A cysteine on a helix, flanked by histidines and nonpolar side chains, was the landmark of this site on a DUF7674 domain-containing protein from Paenibacillaceae. The binder was a nanobody (VHH), numbered here sequentially along its chain. All structures and binding effects below were predicted by computation, and none was measured.

Target sequence: MDYEELINYLLIQFPSLKEEYLENEHMHGLPHCVYETILVPEIEVWCKTKNDNNLVKLSDFLEELLLSDDSKIKEVVNVSVLEPIVLGSKDIIPYLSRHLHEVSQQELDYWQKRYSINDN

Starting nanobody: DVQLVESGGGVVQPGGSLRLSCVASGYTISSAIMGWYRQAPGKEREKVAHITVGGKTYYADSAKGRFTISRDESKNTVYLQMNSLRPEDTAAYYCRALDFEEDRPYWGQGTLVTVSS

Folding the sequences together gives this model.
Amino acid sequence: MDYEELINYLLIQFPSLKEEYLENEHMHGLPHCVYETILVPEIEVWCKTKNDNNLVKLSDFLEELLLSDDSKIKEVVNVSVLEPIVLGSKDIIPYLSRHLHEVSQQELDYWQKRYSINDN
Amino acid sequence: DVQLVESGGGVVQPGGSLRLSCVASGYTISSAIMGWYRQAPGKEREKVAHITVGGKTYYADSAKGRFTISRDESKNTVYLQMNSLRPEDTAAYYCRALDFEEDRPYWGQGTLVTVSS
């Protein structure tokens, strides 16, 4: 899967996101913006409503992307999914972590550590 | 050169108000999602609020009812109006832009808010 396919791949895996994507034409072709503003809010909803079916699909999806050879794909997951969750959605992290695979959990742990020390 | 410069921080007594400003240069804020984050000493950085390109706003529970995010596209500026300030609001406040032209986030350097008697 190529970087240019990130948005289409997301919408194929999670068809319920397509309506919001289409309503926001200025995001078209911008994976960072789409993942942070459309996927992340839905991850919050799934965790708060305990939608384990979608969280299992999500965990497989994130792990697949993080195992990519393309650093631009891994950057989208890290900077536009995991980092925003750590900064804005800390309350869901315990429940989300129950579903994450090894690489996804390692990257989430990195972001938690990065923002847990206030020496700057 | 994309830059975000925060201002408006300072020392205020509990119950007081401050307005933070974040001036963007190198791009137009109408093509970015703008947000405010804060980090208190010894604590994790956390989102306070954001405003989308379409003008929809989101607030953390700690900010709801007290803080208002807004923007003025003519001044390329995003504001955080903070009312009813409490000692626990003491933090460095950071502006963040998710820029749709470059499709990546940018951070400001922060402005310090101290709420103390």

In the starting model, the binder's CDR3 covered that cysteine, C33, and reached the target's E36, E75 and V79, while the framework lay against the target's L87, K90 and Y115. Each variant was built on the running best, initially this starting design, and compared with it. Edits always refer to binder residues.

The first variant was D103->F, in CDR3. The aspartate had rested against the target's L30 and H32 and hydrogen-bonded to the backbone of H32 and C33. With this edit, predicted binding worsened. The complex could not be modelled reliably, so the new contacts were unknown. A phenyl ring cannot replace those hydrogen bonds, which probably mattered.

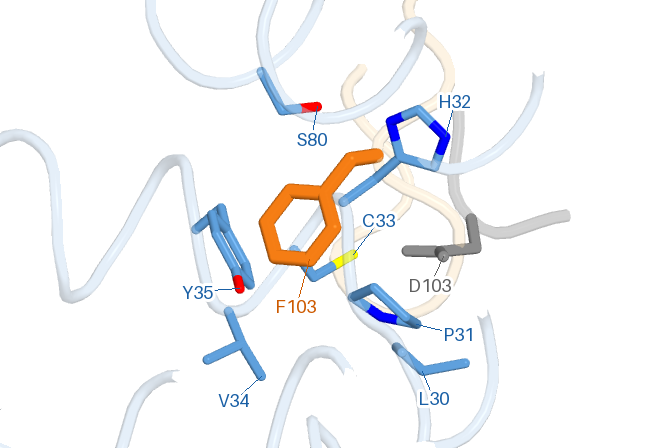
D103->F overlaid on the earlier design's pose near target L30, H32 and C33, with the old side chain gray, the new one orange and target residues blue. Only one of the repeated predictions is pictured each time, with dashes for its possible hydrogen bonds; the description keeps to bonds found in a majority of the models.

R96->K + L98->I + F100->L changed three CDR3 residues. R96 had formed a salt bridge with the target's E36, L98 had packed against C33 and E36, and F100 against H26, M27, L30 and C33. The sequence containing these edits was predicted to bind more loosely, and no dependable pose emerged. Each edit preserved charge or hydrophobicity, so shape may have mattered, though no single edit could be blamed.

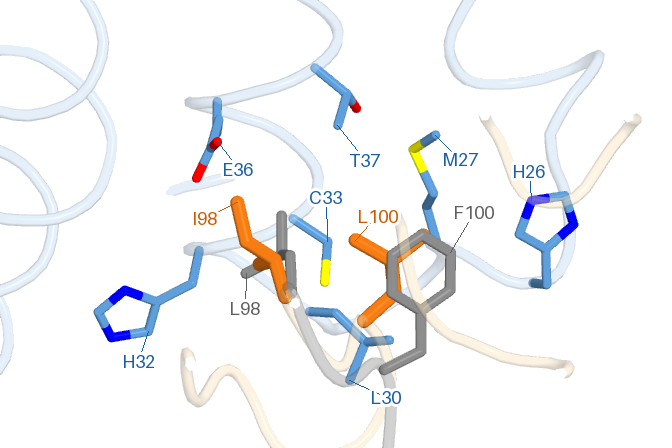
F100->L and L98->I overlaid on the earlier design's pose, with target H26, M27, L30, C33 and E36.

R104->Y replaced a CDR3 arginine that had been salt-bridged to the target's E75. Judged against the running best, it conferred greatly improved predicted binding and was carried forward. The tyrosine packed against the target's H32 and E75 and hydrogen-bonded to E75. The likely advantage was that its ring covered more surface while its hydroxyl still gave the glutamate a polar partner.

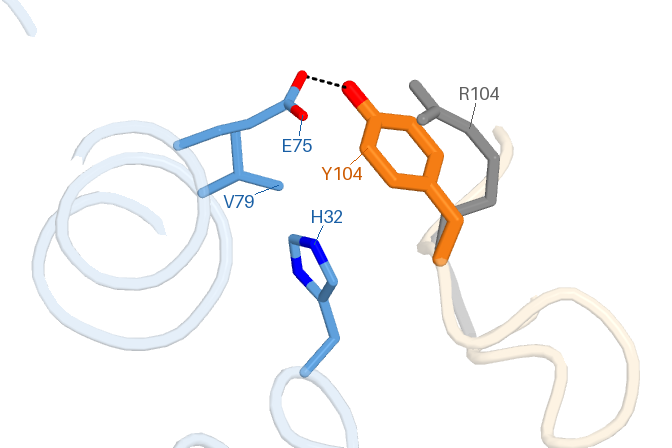
R104->Y beside target H32, E75 and V79.

V53->I lengthened a CDR2 side chain that had leaned on the target's H26. This variant was classed as enhancing predicted affinity and became the running best. The isoleucine only grazed H26 in this model, although later models showed it packing there. An extra methyl group might have fitted the histidine better, but the contacts did not clearly explain the gain.

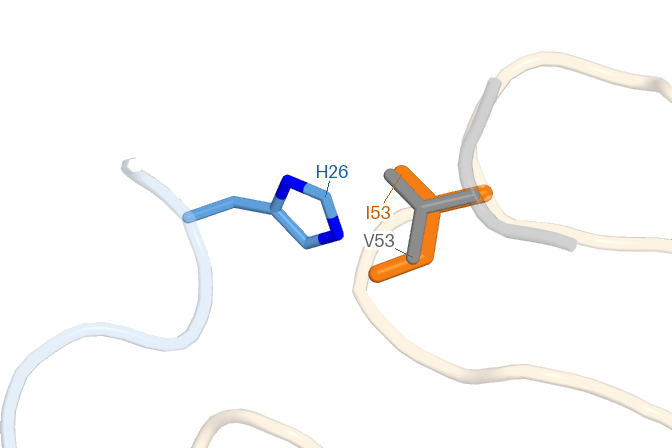
V53->I beside target H26.

T28->S + E102->T altered a position in CDR1 and one in CDR3, neither in sustained contact with the target. In their presence, modelled binding appeared enhanced, and both were kept. The new residues made no lasting contact either, so the contacts offered no explanation. Removing a negative charge from a loop facing several target glutamates may have helped, but the edits were never separated.

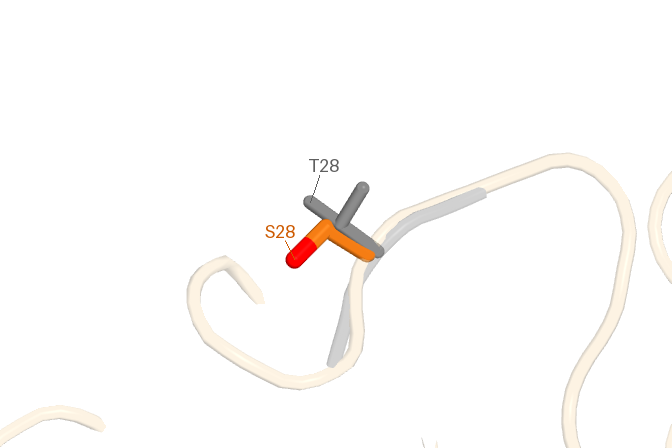
T28->S, with no target residue near enough to be drawn.

R96->K + F100->Y + P105->V came next, all in CDR3. R96 had paired with the target's E36, F100 had covered the patch from H26 to C33, and P105 had touched V79. When binding was computed, the combination hurt it badly and gave no trustworthy pose. Lysine offers fewer hydrogen-bonding groups than arginine, tyrosine adds a polar hydroxyl, and losing proline loosens a loop. Any of these could have contributed.

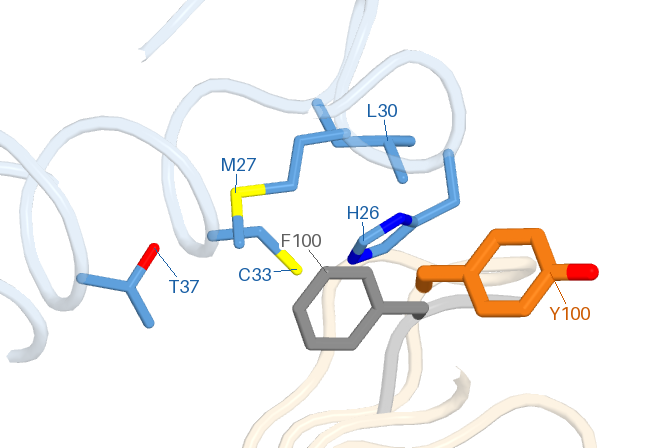
F100->Y beside target H26, M27, L30 and C33.

L98->Y + F100->S changed two CDR3 residues that had both packed against the target's C33, with L98 also touching E36 and F100 also touching H26, M27 and L30. Predicted binding worsened sharply, and the binder's placement was uncertain. Serine would leave much of the nonpolar patch uncovered, while tyrosine might crowd the space the leucine had filled.

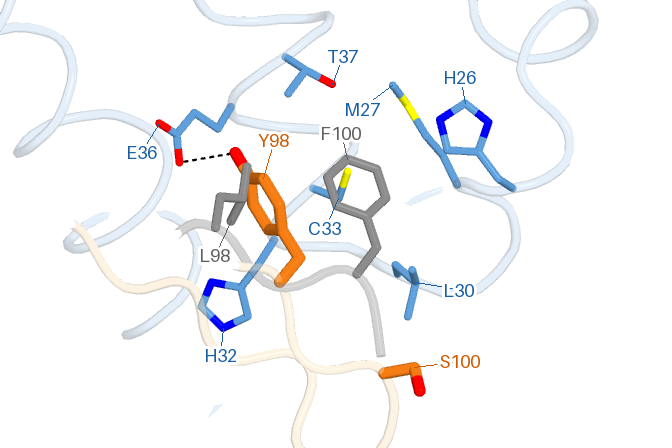
L98->Y and F100->S beside target H26, M27, L30, C33 and E36.

I53->H + D103->R + Y104->R spanned CDR2 and CDR3. I53 had brushed the target's H26, D103 had sat against L30, P31 and H32 while bonding to the H32 and C33 backbone, and Y104 had engaged H32 and E75. This sequence was expected to bind far more loosely, and it had no reliable pose. It undid the helpful tyrosine edit and removed the aspartate's hydrogen-bond acceptors, both plausible costs. The effect of the histidine could not be separated out.

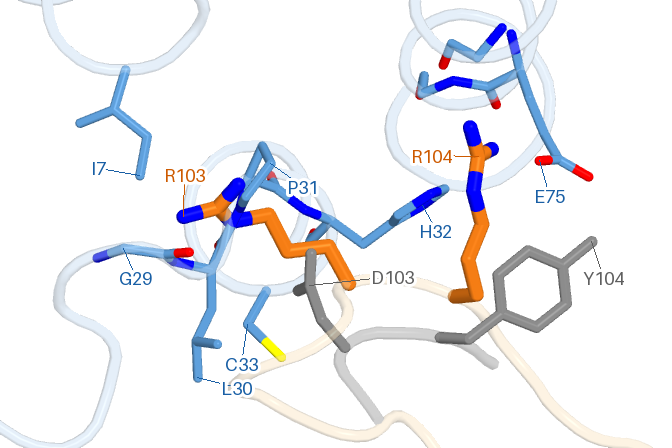
D103->R and Y104->R overlaid on the earlier design's pose, with target L30, P31, H32, C33 and E75.

F100->W + Y104->F exchanged aromatics in CDR3. F100 had contacted the target's H26, M27, L30 and C33, while Y104 had packed against H32 and E75 and hydrogen-bonded to E75. Against the running best, the pair conferred greatly diminished predicted binding. The tryptophan touched L30 and C33 but lost H26 and M27, so a larger ring did not give better coverage. The phenylalanine kept the packing at 104 but had no hydroxyl for E75. Either loss, or both, could have explained the drop.

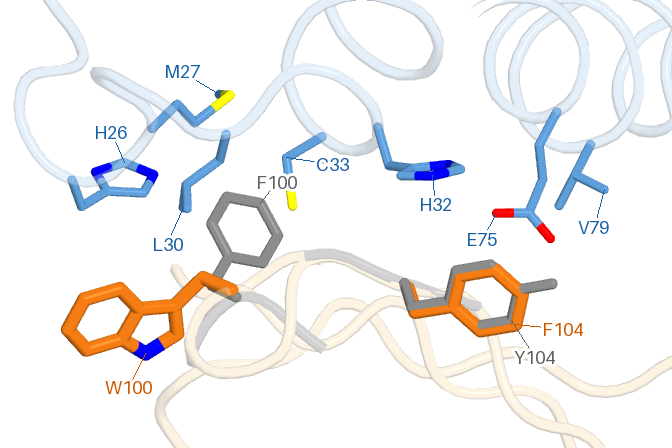
F100->W and Y104->F beside target H26, M27, L30, H32, C33 and E75.

I33->M + D99->S + P105->R combined a CDR1 edit with two in CDR3. The binder's I33 had grazed the target's T37, D99 had grazed the target's C33, and P105 had packed against V79. The variant was classed as enhancing predicted affinity, and all three edits were carried forward. The methionine lightly touched the target's E36 and T37, and the serine stayed at the fringe of C33. The arginine kept the V79 contact and added a salt bridge with E83, while the binder's Y104 now also packed against V79. The salt bridge and a more positive loop were plausible reasons on this acidic surface, but no edit was tested alone.

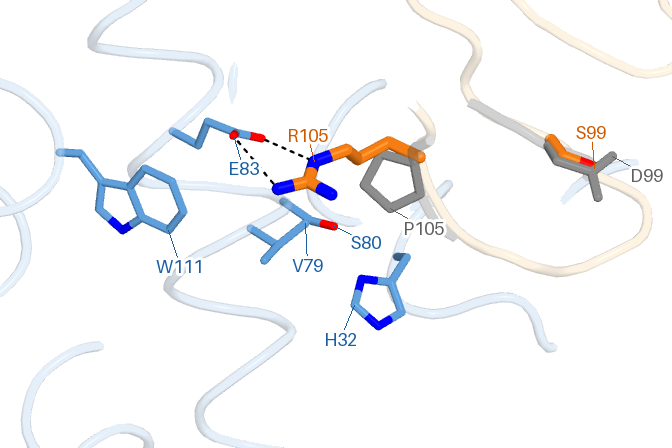
P105->R and D99->S beside target H32, V79 and E83.

I53->T + R96->V followed. I53 in CDR2 had packed against the target's H26, and R96 in CDR3 by now bridged both E36 and E83. With these edits present, modelled binding appeared much diminished. The threonine only skimmed H26, and the valine made no persistent contact. The binder's R105 picked up a salt bridge with E36 and a hydrogen bond to the V79 backbone, but Y104 lost its hold on E75 and V79. Removing the charge between the glutamates seemed to rearrange the loop's other contacts.

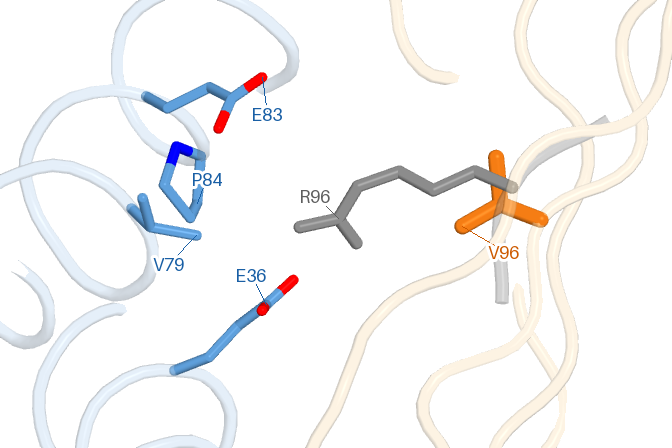
R96->V beside target E36, V79, E83 and P84.

F100->M + D103->N edited the CDR3 residue covering the target's H26, M27, L30 and C33, along with the one that lay against L30, P31 and H32 and bonded to the H32 and C33 backbone. Evaluated together, they hurt predicted binding. The methionine touched the same residues as the phenylalanine. The asparagine kept the backbone hydrogen bonds and added one to the target's Y3, but lost contact with P31. Such similar contacts explained little, though a rigid ring or a charged acceptor may have served better than its replacement.

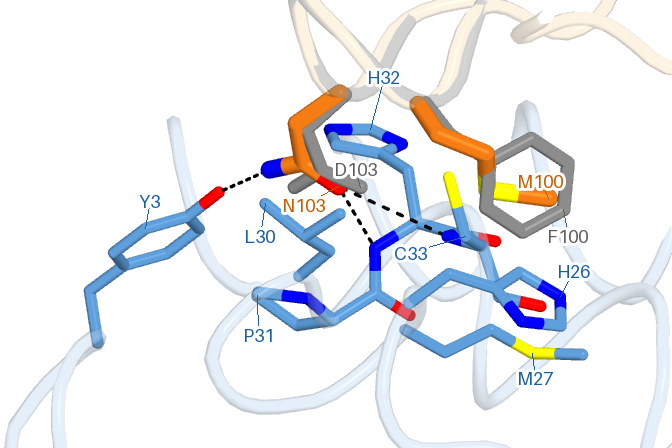
D103->N and F100->M beside target Y3, H26, M27, L30, P31, H32 and C33.

F100->M + D103->F + R105->M changed the same CDR3 pair, which had held the target's H26 to C33 stretch, plus the arginine that had contacted V79 and paired with E83. Predicted binding worsened greatly, with no credible pose to inspect. The new side chains could supply neither the backbone hydrogen bonds nor the salt bridge, and D103->F had already been unfavorable alone.

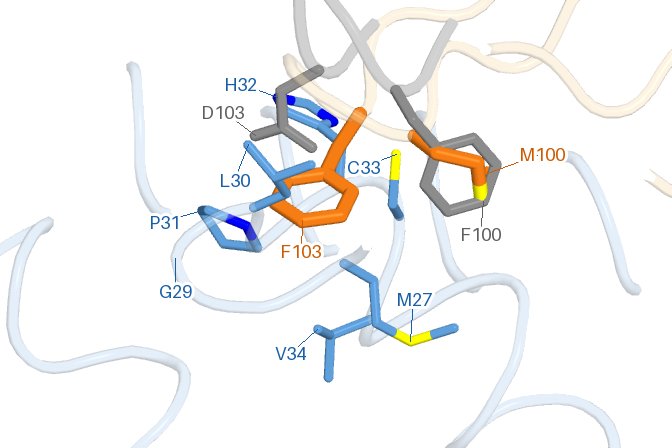
D103->F and F100->M overlaid on the earlier design's pose, with target M27, L30, P31, H32 and C33.

L98->I swapped the CDR3 leucine that had packed against the target's C33 and E36 for its isomer. The resulting sequence was predicted to bind more loosely. The isoleucine touched the same residues, and the binder's W107 even gained a hydrogen bond to E83, so the contacts did not account for the loss. Branching closer to the backbone may have fitted less well.

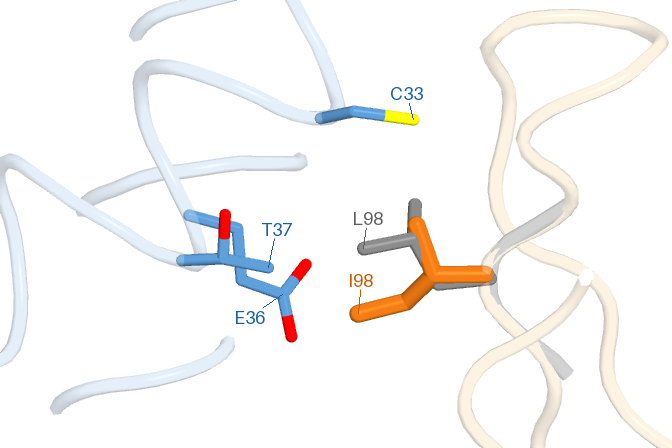
L98->I beside target C33, E36 and T37.

R96->L changed only the CDR3 arginine that had bridged the target's E36 and E83. Judged against the running best, it conferred far weaker predicted binding. The leucine found no stable partner. The binder's R105 again reached E36 and the V79 backbone, yet Y104 lost its hydrogen bond to E75, and framework Q39 and R45 lost theirs to the target's Y115 backbone. The matching loss with valine suggested that the charge at 96 helped seat the wider interface, and that R105 could not stand in for it.

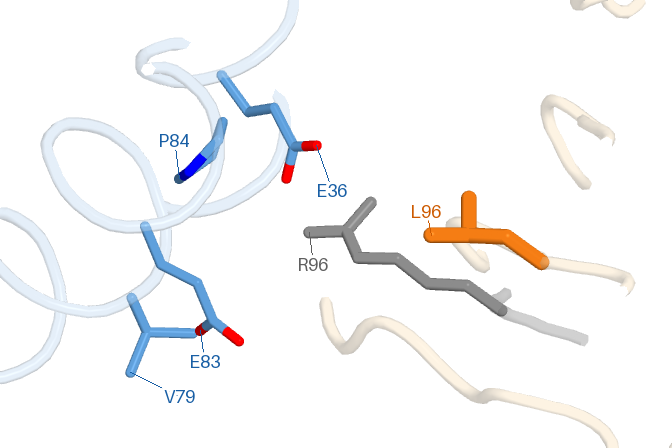
R96->L beside target E36, V79, E83 and P84.

D103->R reversed the charge of the CDR3 residue that had nestled against the target's L30, P31 and H32 and bonded to the H32 and C33 backbone. It was classed as strongly reducing predicted affinity, and the pose was unresolved. Backbone NH groups near the start of a helix suit a short acceptor such as aspartate, whereas arginine is a long donor. That local need probably outweighed any attraction to the target's acidic residues.

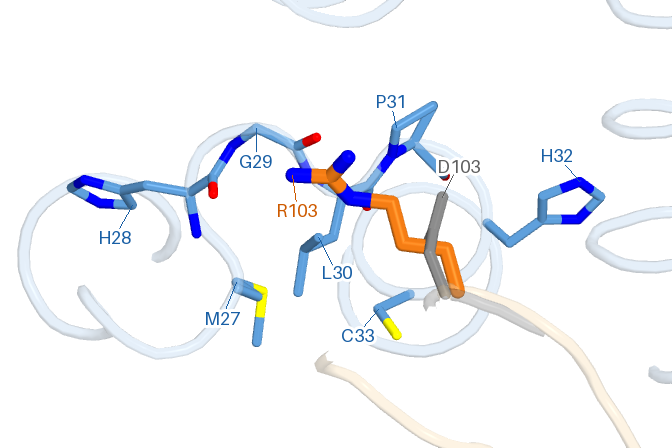
D103->R overlaid on the earlier design's pose, with target L30, P31, H32 and C33.

F100->N put a small amide in place of the CDR3 ring that had covered the target's H26, M27, L30 and C33. In its presence, modelled binding appeared greatly diminished, and no convincing complex was obtained. Asparagine was probably too short and too polar for this largely nonpolar patch.

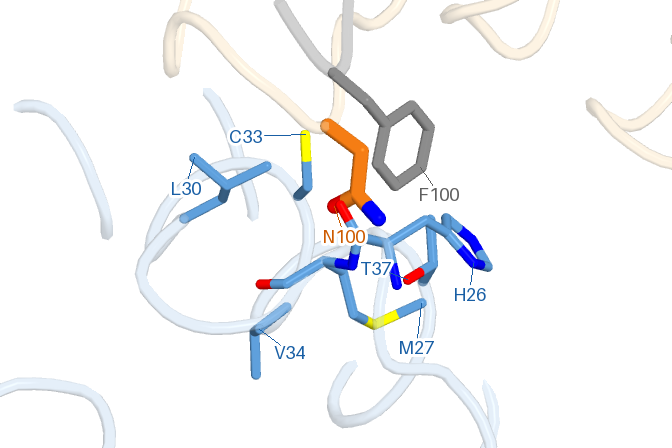
F100->N overlaid on the earlier design's pose, with target H26, M27, L30 and C33.

The overall best design carried T28->S + I33->M + V53->I + D99->S + E102->T + R104->Y + P105->R. It was predicted to bind far better than the start, and its interface was modelled with confidence.

Final nanobody: DVQLVESGGGVVQPGGSLRLSCVASGYSISSAMMGWYRQAPGKEREKVAHITIGGKTYYADSAKGRFTISRDESKNTVYLQMNSLRPEDTAAYYCRALSFETDYRYWGQGTLVTVSS

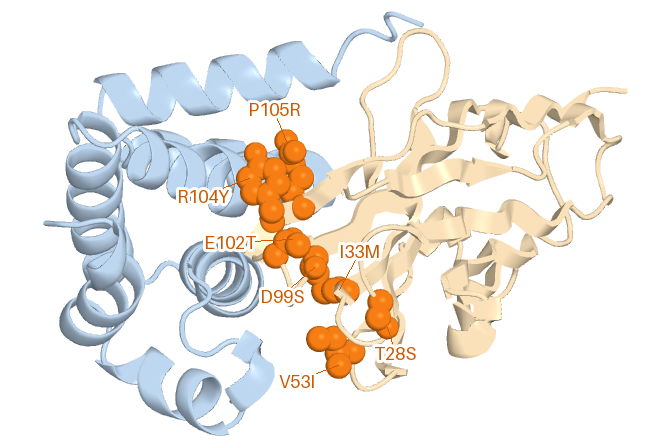
The whole final complex, with the target pale blue, the binder pale orange and side chains that differ from the start shown as orange spheres.

The predictions favored a binder whose CDR3 matched the target closely in both shape and chemistry. Around the target's C33, that meant leucine at 98, phenylalanine at 100 to span H26, M27 and L30, and aspartate at 103 to bond to the H32 and C33 backbone. Toward the glutamates, it meant arginine at 96 for E36 and E83, and tyrosine at 104 to pack against H32 and V79 while bonding to E75. Arginine at 105 added a partner for E83, though its benefit was seen only alongside other edits. In CDR2, isoleucine was preferred to valine at 53, beside H26. Framework Y37, Q39, E44, R45, K47 and W107 held the target's L87, K90, Y115 and S116 region, but were never varied.

The predictions argued against a nonpolar residue at 96, isoleucine at 98, a small polar residue at 100, and a bulky or positive one at 103. Even conservative replacements at 96, 100 and 103 appeared only in variants that fared worse, although always in combination. Positive charge was not favored everywhere despite the acidic surface, since arginine suited 96 but lost to aspartate at 103 and to tyrosine at 104.